# Editing an antibody against a Sphingomonas phosphonate transporter

The target was a phosphonate transporter from an unclassified Sphingomonas, or possibly one domain of it: MSEASFETVAIGDLDGMTADERDALPYGVVGFGADTNVAIYNATEARMSGLDPSTVVGVPFFDAVGQCMNNFMVAQRFEDEAAIDDIIPYVLTLRMRPTKVRLRLLADQEIPYRYILIER

The starting binder was an antibody Fv, made of heavy and light variable domains: VH: EVQLVQSGAEVKKPGASVKVSCKASGYTFRQYYIYWVRQAPGQGLEWIGEILALNGKTNFNEKFKSRATLTVDTSTSTAYLELSSLRSEDTAVYYCARPSLVSYWGQGTLVTVSS VL: DIQMTQSPSSLSASVGDRVTITCKASQNIGNSLAWFQQKPGKAPKGLIYSASTLQSGVPSRFSGSGSGTDFTLTISSLQPEDFATYYCQQSYRHPRTFGQGTKVEIK

A model of the two together, with the target as the first chain:
């Protein structure tokens, strides 16, 4: 628990990191509010998605950038569950290119942002 | 309800050390950072450092790195700031805070350093 | 270290006025900026995070804007309880740094 690994990083650690610290993580980090608008989009995810964070922040995640996750496996869970910490295998279809990843879904009642971590 | 309750005011001589406590309640202490921020009389806010209660991970403002020690005791949900080699310019109110979208701050601890 | 420069250092205003406070970062910090309000003898209170997102329980007359290096806090119609000192803070990179503060006084 002394490192910020994909499997063990705490939601409170992610929420309290500086942007520079999140950008140094080897996995993607997306943070979004209850309204699903993106507030956090780290450099690793920006590089891998090919999207500029300035065009993503403020956008409803599941209606735009994260459309492939707008389903029962991901988006619905954040609507249904107040607390989540679960790793699921997933296939991203970004730019029509299926890519196998692991997603880690994180939510906590005390933390306003929900998080999706993306490991390739 | 989330509360951060700090130890009482301290008067110290130059060269001494001070240890300020911050007892947290109403939330999952282990999951969050505790910030330490100070404010000298009539001055602005200055970030000292932070500690993640889960594993003791720390980050410091370089200005304080050699003199400040941050610790946590998870069994009592208490964070500590120890500042050594005190000088008169260390006179300030010291705050602990739990950062988040809804930030929580302790009431502050006045530390006065005078000969 | 990333320096945060607020202006003005102080201002006097009347109830009902529109007040703007600016905060400039010494380098690009994206949207990693928060605004705090502090009244004498009290701990700071968070107002805005991520440059423009209002914290829960904060009146809608407060708003934040900007990205990169230039940020603004606006109070659309100043109320008696808004007379305080306001601080910006960056959380882009360690060490986290505050602006010098802007004191808003009653005219």
């Amino acid at each position: 628990m002394s490192e910020a690994s994909f499997e063990t990083v705490a939601i409170g650690d992610l929420d309290g990191m500086t942007a520079d610290e999140r950008d140094a993580l080897p996995y993607g980090v997306v943070g979004f509010g209850a309204d699903t608008n993106v507030a956090i989009y780290n450099a690793t995810e920006a590089r891998m998605s090919g999207l500029d964070p300035s065009t993503v922040v403020g956008v409803p995640f599941f209606d735009a950038v994260g459309q492939c996750m707008n389903n029962f496996m991901v988006a619905q869970r954040f609507e249904d569950e107040a607390a989540i910490d679960d790793i699921i295998p997933y296939v991203l279809t970004l730019r029509m290119r299926p890519t196998k990843v692991r997603l880690r879904l994180l939510a906590d009642q005390e933390i306003p942002y929900r998080y999706i971590l993306i490991e390739r | 309800e989330v509360q951060l309750v700090q130890s009482g005011a301290e008067v110290k001589k130059p060269g001494a050390s001070v240890k300020v406590s911050c007892k947290a309640s109403g939330y999952t202490f282990r999951q969050y950072y505790i910030y330490w921020v100070r404010q000298a009389p009539g001055q602005g806010l200055e970030w000292i450092g932070e500690i993640l209660a889960l594993n003791g991970k720390t980050n410091f403002n370089e200005k304080f790195k050699s003199r400040a020690t941050l610790t946590v005791d998870t069994s009592t949900s208490t964070a500590y700031l120890e500042l050594s080699s005190l000088r008169s310019e260390d006179t300030a109110v010291y705050y602990c805070a739990r950062p988040s979208l809804v930030s929580y701050w302790g009431q502050g601890t006045l530390v006065t350093v005078s000969s | 270290d990333i320096q945060m420069t607020q202006s003005p250092s102080s201002l006097s205003a009347s109830v009902g006025d529109r007040v703007t406070i600016t905060c400039k970062a010494s380098q690009n910090i994206g949207n990693s900026l928060a605004w705090f309000q502090q009244k004498p003898g009290k701990a700071p209170k968070g107002l805005i995070y991520s440059a423009s997102t209002l914290q829960s329980g904060v009146p809608s007359r407060f708003s934040g804007s900007g990205s990169g290096t230039d940020f603004t806090l606006t109070i659309s119609s100043l109320q008696p309880e808004d007379f305080a000192t306001y601080y910006c803070q960056q959380s882009y990179r360690h060490p986290r740094t505050f602006g010098q503060g802007t004191k808003v006084e009653i005219k």

The site centered on a largely helical stretch from G12 to E21, rich in acidic residues: D13, D15, D20 and E21. It also took in A39 on a strand and a loop running from D108 to Y113. Target residues carry no prefix here, while H: and L: mark the antibody's heavy and light chains, each numbered sequentially.

All structures and binding outcomes were computed from models of the complex, not measured. At each step, a script edited the parent sequence, meaning the best design so far.

## Step 1: L:S91→F, L:R93→N and L:R96→K

With these three edits in CDR-L3, predicted binding was much weaker. L:S91 had made a backbone hydrogen bond with A19, L:R93 a salt bridge with D20, and L:R96 a hydrogen bond to the G16 backbone. Asparagine removed a charge, phenylalanine added bulk, and lysine offered fewer hydrogen-bond donors than arginine. The variant had no reliable pose, so the cause was unclear, and the parent sequence stayed.

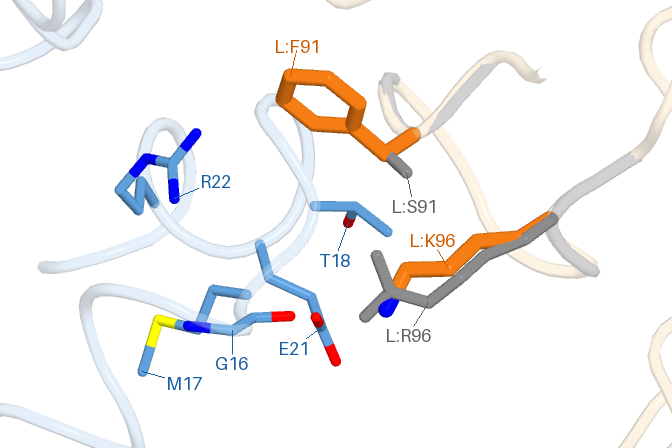
L:S91→F and L:R96→K laid onto the parent's pose near G16, T18 and E21, with old side chains gray, new ones orange and target residues blue. Dashes in these pictures mark polar contacts in a single prediction; the discussion ignores those that don't recur across predictions.

## Step 2: H:Y27→W, H:L52→V and L:N31→D

The calculation strongly disfavored this trio, and it was dropped. H:Y27 had only grazed E110, H:L52 had rested against D13, and L:N31 had hydrogen-bonded to the A39 backbone. Valine has less reach than leucine, and aspartate brought negative charge toward an acidic target. Either might have mattered, but the model could not place the variant with confidence.

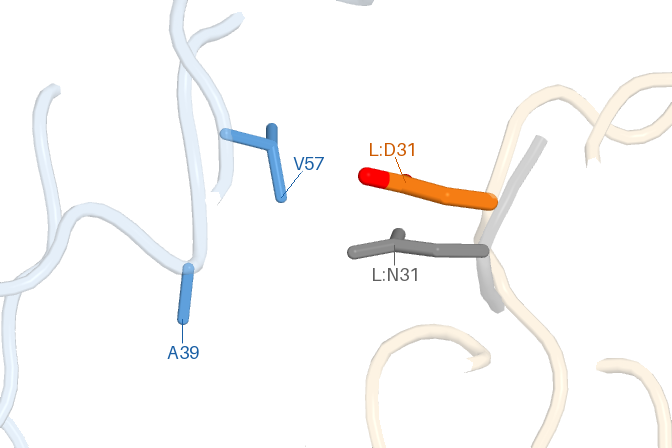
L:N31→D beside A39 and V57.

## Step 3: H:S100→I, L:Y92→F and L:R96→L

These three hydrophobic replacements left the antibody far less likely to bind, by the model, and none was kept. Isoleucine could not reproduce the side-chain hydrogen bonding of H:S100, which had engaged D15, nor leucine that of L:R96, which had engaged G16. L:Y92 had packed on A19 and bonded to D20 backbone to backbone, roles that phenylalanine could in principle fill. No dependable pose emerged to check this.

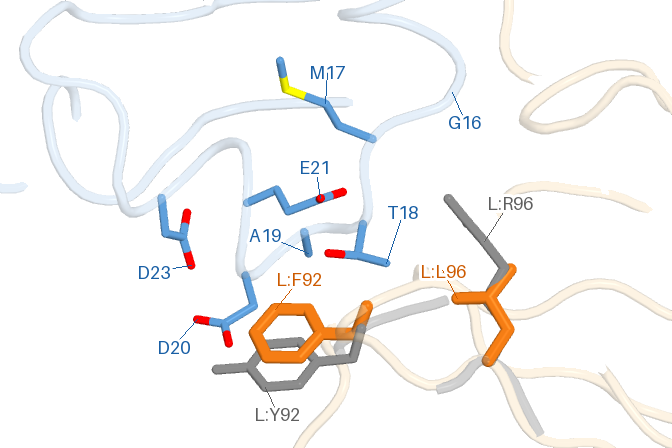
L:Y92→F and L:R96→L laid onto the parent's pose near G16, A19 and D20.

## Step 4: H:Y27→A, H:S100→L and L:N31→G

This combination was predicted to diminish binding sharply and was discarded. Alanine removed a ring that had scarcely met E110. Leucine at H:100 and glycine at L:31 removed the polar groups facing D15 and A39. Those losses seemed the likelier cause, though the variant's placement was too uncertain to tell.

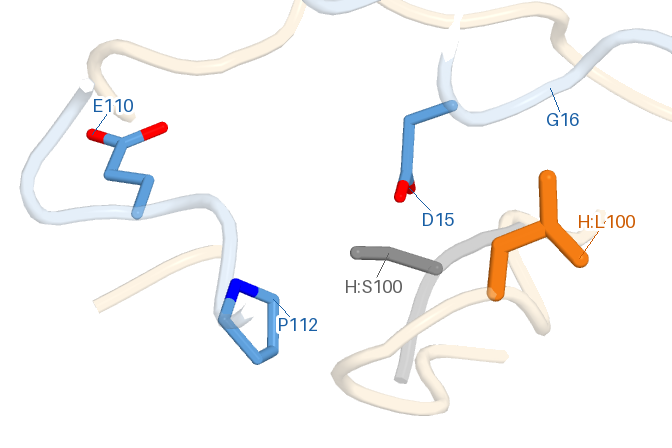
H:S100→L laid onto the parent's pose near D15, G16, E110 and P112.

## Step 5: H:Y32→W, L:S50→D and L:Y92→R

Predicted binding fell steeply with these edits, leaving the parent sequence in place. H:Y32 had hydrogen-bonded to E110 and packed on I111, L:S50 had bonded to Y113, and L:Y92 had lain against A19. Arginine near D20 might look attractive, but it cost an aromatic ring, while tryptophan at H:32 lacked tyrosine's hydroxyl. The model found no convincing arrangement for the complex.

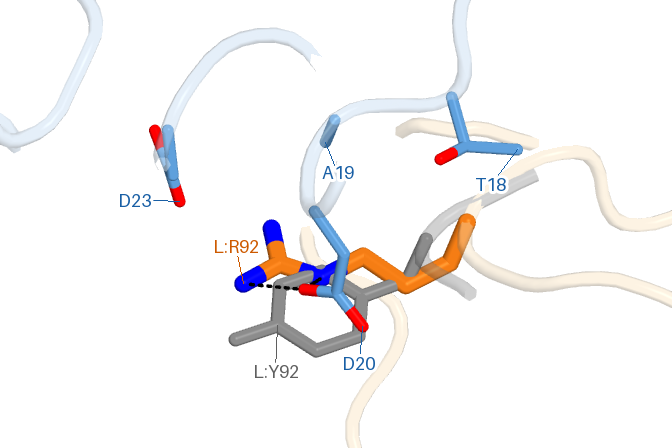
L:Y92→R near T18, A19, D20 and D23.

## Step 6: L:N31→Y, L:R93→L and L:R96→N

Together, these light-chain edits were predicted to be very harmful, and they were not retained. They replaced the amide that bonded to A39 and the arginines that engaged D20 and G16. No trustworthy pose remained. Taking positive charge away from such an acidic helix was a plausible, but unisolated, cause.

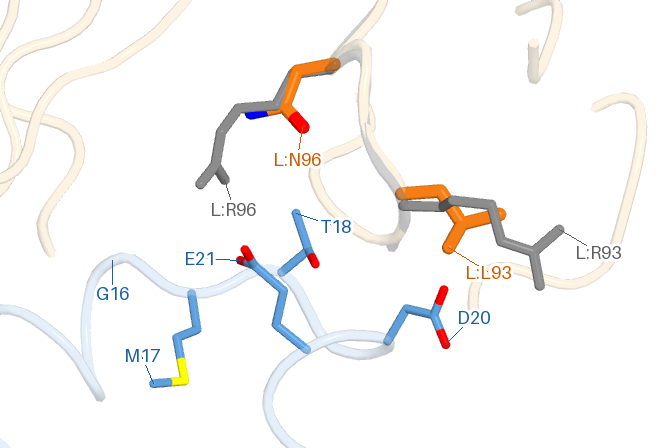
L:R96→N and L:R93→L laid onto the parent's pose near G16, T18, D20 and E21.

## Step 7: H:K57→R, H:S100→I and L:Y92→F

By the model, this variant was much less likely to bind, so it was set aside. H:K57 had formed a salt bridge with D13, and arginine preserved its charge. The other two edits repeated step 3, again without a settled pose. Suspicion therefore fell on that shared pair, especially the loss of the serine facing D15.

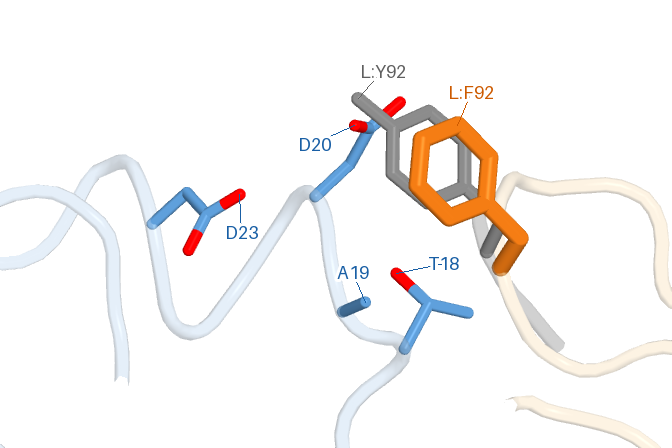
L:Y92→F near T18, A19, D20 and D23.

## Step 8: H:K57→N and L:Y49→V

This pair was heavily disfavored by the calculation and was dropped. Neutral asparagine could not maintain the salt bridge from H:57 to D13. Valine shortened L:Y49, a framework residue that had packed on Y113. With no credible pose, this step alone could not separate the two effects.

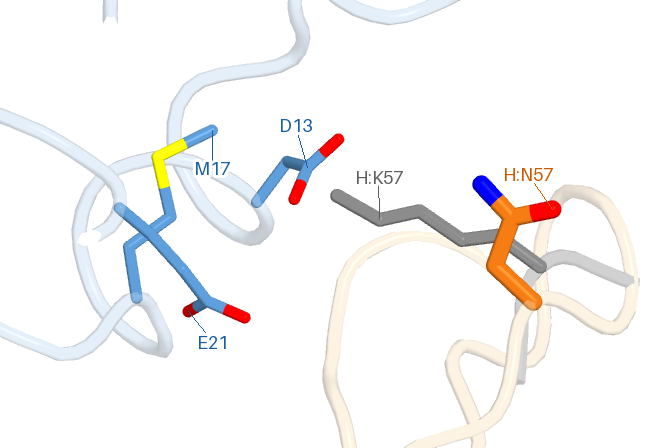
H:K57→N near D13, M17 and E21.

## Step 9: H:G26→K and L:Y49→V

Predicted binding was stronger with these two edits, and the variant became the parent sequence. The contacts did not readily explain why. H:26 had no steady target contact as glycine or lysine, and L:V49 only brushed Y113, although L:Y92 gained packing on D20. The added positive charge may have suited the acidic target from a distance.

Since the valine was tolerated here, H:K57→N became the likelier culprit in step 8.

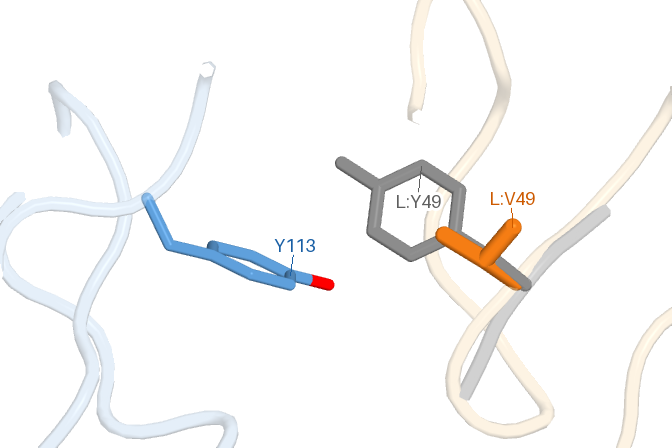
L:Y49→V beside Y113.

## Step 10: H:K57→M, L:N31→D and L:T53→A

These edits made predicted binding far weaker, and the step 9 sequence remained the parent. Methionine kept roughly lysine's length but lacked the charge that paired with D13. Aspartate again replaced the amide facing A39, and alanine removed a threonine that had lightly touched Y113. The pose was unresolved, but the outcome fitted a need for positive charge at H:57.

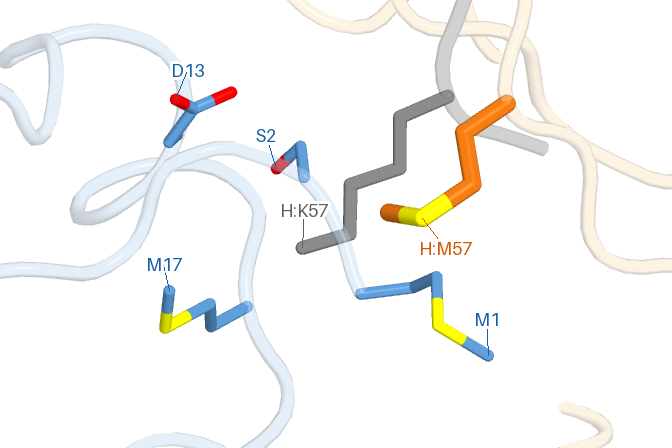
H:K57→M near M1, S2, D13 and M17.

## Step 11: H:N55→K and L:R96→K

The two lysines were predicted to diminish binding greatly, and neither was kept. H:N55 had made no lasting target contact, whereas L:R96 had bonded to the G16 backbone. As in step 1, lysine at L:96 came with no reliable pose. This suggested that arginine's reach and flat guanidinium group mattered beyond its charge, though an effect of H:K55 could not be excluded.

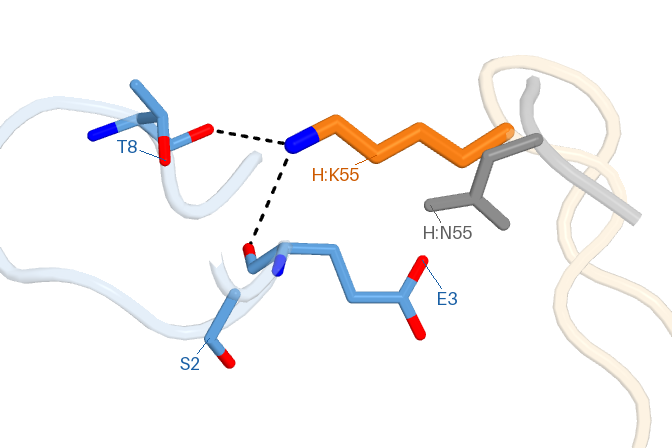
H:N55→K near S2, E3 and T8.

## Step 12: H:Y32→W, H:L52→K and L:N31→D

This set was disfavored by the calculation and was not carried forward. H:Y32 had hydrogen-bonded to the side chain and backbone of E110 and packed on E110 and I111, but tryptophan merely skimmed E110. L:D31 lost the bond to A39 and only grazed V57.

H:K52 kept leucine's packing on D13 and added salt bridges with E3 and D13. However, H:Y33 lost its hydrogen bond to D13 and H:K57 its salt bridge, so the new lysine may have displaced existing partners. CDR-H3 packing also shifted, with H:L101 leaving P112 for I40 and Y113, and H:V102 meeting P112.

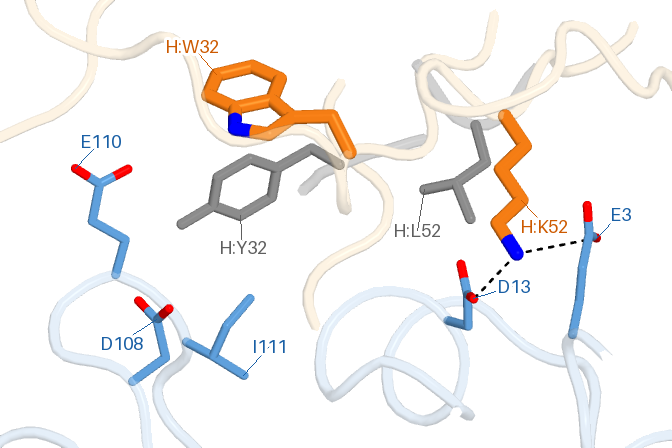
H:Y32→W and H:L52→K near E3, D13, D108, E110 and I111.

## Step 13: H:K57→N and L:H94→N

With these two asparagines, the antibody was far less likely to bind, by the model, and the parent sequence was unchanged. H:57 again lost its charge opposite D13. L:H94 had packed on T18 and hydrogen-bonded to E21, which a smaller amide might have struggled to do at once. No firm pose was found, and the H:57 edit alone might have accounted for the result.

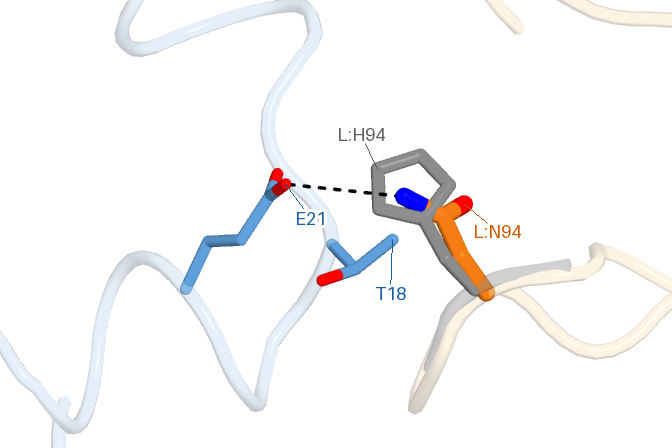
L:H94→N beside T18 and E21.

## Step 14: H:Y33→W, H:L52→F and H:K57→R

These three heavy-chain edits were predicted to boost binding, and all entered the parent sequence. H:W33 retained tyrosine's hydrogen bond to D13 and its packing on D13 and G16, and added a bond to the D13 backbone. H:F52 extended leucine's packing from D13 to A10, while H:R57 preserved the salt bridge. Larger rings probably enclosed D13 more fully without sacrificing its polar partners, though no edit could be credited alone.

Elsewhere, L:T53 gained a hydrogen bond and packing with Y113. The gain in predicted binding came despite lost hydrogen bonds from H:Q31 to D108 and from H:Y32 to E110, and despite H:E50 sitting near the like-charged E21.

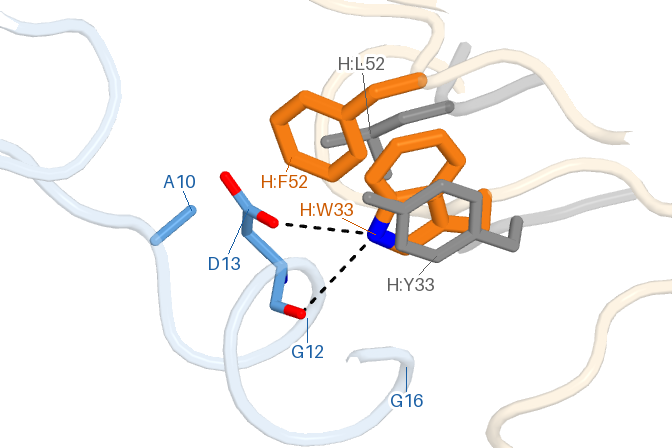
H:Y33→W and H:L52→F near A10, G12, D13 and G16.

## Step 15: H:Y32→F and H:R98→D

The calculation judged this pair very harmful, and it was discarded. In the new parent, H:Y32 had hydrogen-bonded to D108 and packed on I111, while H:R98 had formed a salt bridge with E110. Phenylalanine removed the hydroxyl, and aspartate reversed the charge. Repulsion from this acidic loop was a reasonable inference, although the variant could not be confidently positioned.

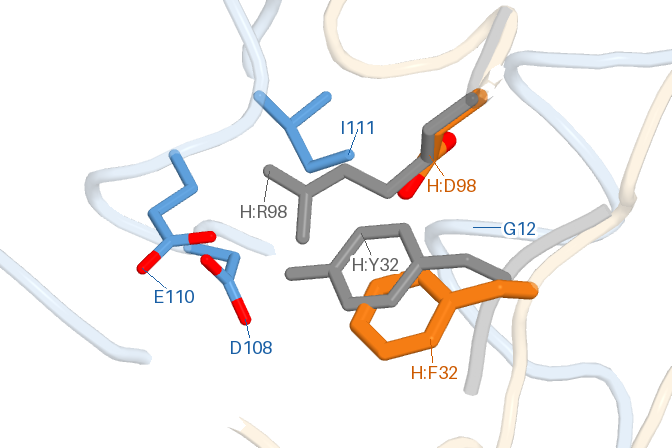
H:Y32→F and H:R98→D laid onto the parent's pose near G12, D108, E110 and I111.

## Step 16: L:N31→L and L:R93→N

Predicted binding was weaker after these edits, so the parent sequence stood. L:L31 traded the hydrogen bond to A39 for packing on V57. L:R93 had packed on D20, but the shorter asparagine made only glancing contact with T18 and D20. H:W33 also lost its bond to the D13 backbone. The new hydrophobic contact apparently did not offset these losses.

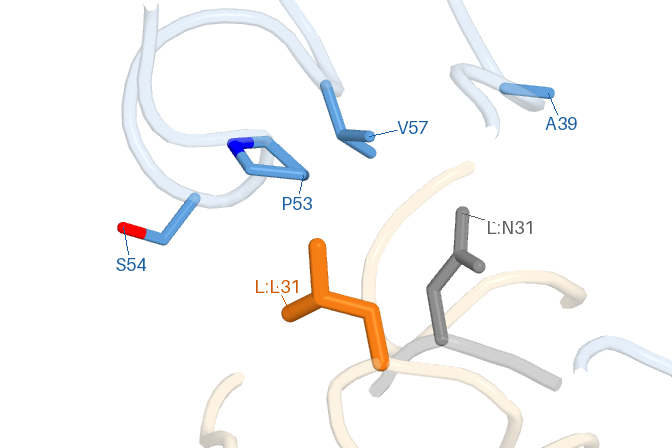
L:N31→L near A39, P53, S54 and V57.

## Step 17: H:R57→F and L:S91→K

This pair was predicted to diminish binding severely and was not adopted. Phenylalanine removed the charge that paired with D13, as asparagine and methionine had before. L:S91 had bonded to A19 through its backbone, so lysine need not have broken that bond directly, but it may have crowded the loop. There was no dependable pose to confirm either idea.

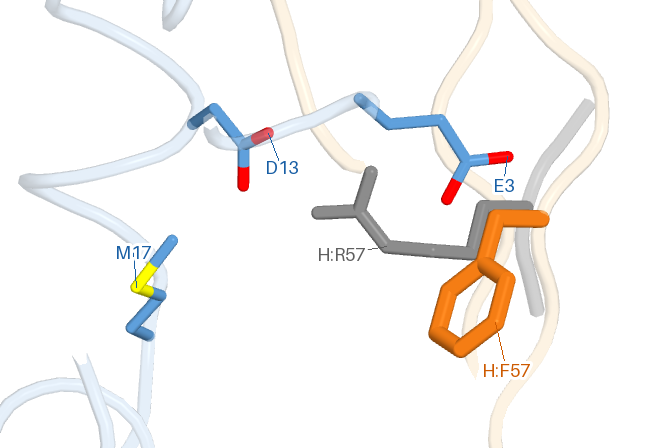
H:R57→F laid onto the parent's pose near E3, D13 and M17.

## The final design

The best design was the step 14 sequence: VH: EVQLVQSGAEVKKPGASVKVSCKASKYTFRQYWIYWVRQAPGQGLEWIGEIFALNGRTNFNEKFKSRATLTVDTSTSTAYLELSSLRSEDTAVYYCARPSLVSYWGQGTLVTVSS VL: DIQMTQSPSSLSASVGDRVTITCKASQNIGNSLAWFQQKPGKAPKGLIVSASTLQSGVPSRFSGSGSGTDFTLTISSLQPEDFATYYCQQSYRHPRTFGQGTKVEIK

It carried H:G26→K and L:Y49→V from step 9, plus H:Y33→W, H:L52→F and H:K57→R. Its predicted binding was much stronger than that of the start, and its modeled interface was moderately confident.

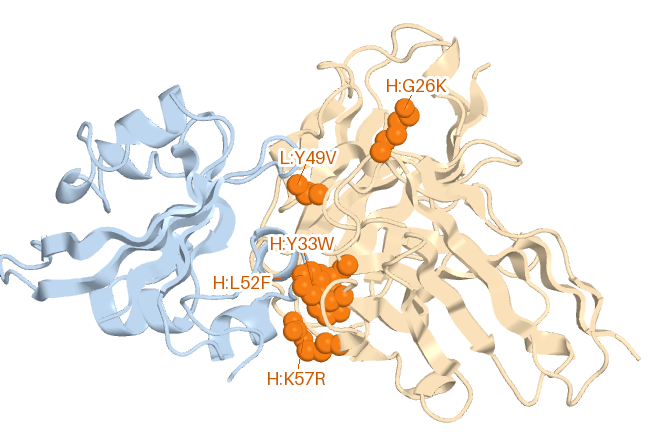
The final complex, with the target pale blue, the binder pale orange and side chains that differ from the start as orange spheres.

## What this target wants from a binder

The predictions favored surrounding D13 with a hydrogen-bonding aromatic at H:33, a hydrophobic ring at H:52 and a positive charge at H:57. Every variant with a neutral residue at H:57 fared much worse.

Along the rest of the helical stretch, they favored leaving CDR-L3 intact: small L:S91 and aromatic L:Y92 making backbone bonds at A19 and D20, long L:R93 against D20, L:H94 against T18 and E21, and L:R96 bonding to G16. Around the edges, they favored the L:N31 amide for A39, the H:Y32 hydroxyl for D108 and the H:R98 charge for E110. Y113 was met by small side chains, L:V49, L:S50 and L:T53.

The predictions argued against adding acidic residues at the interface, putting bulky hydrophobics at H:100, or replacing L:R96, even with lysine. Because edits always came in groups, these preferences remained inferences. Overall, the model favored extending the packing around D13 while keeping its hydrogen-bond and salt-bridge partners in place.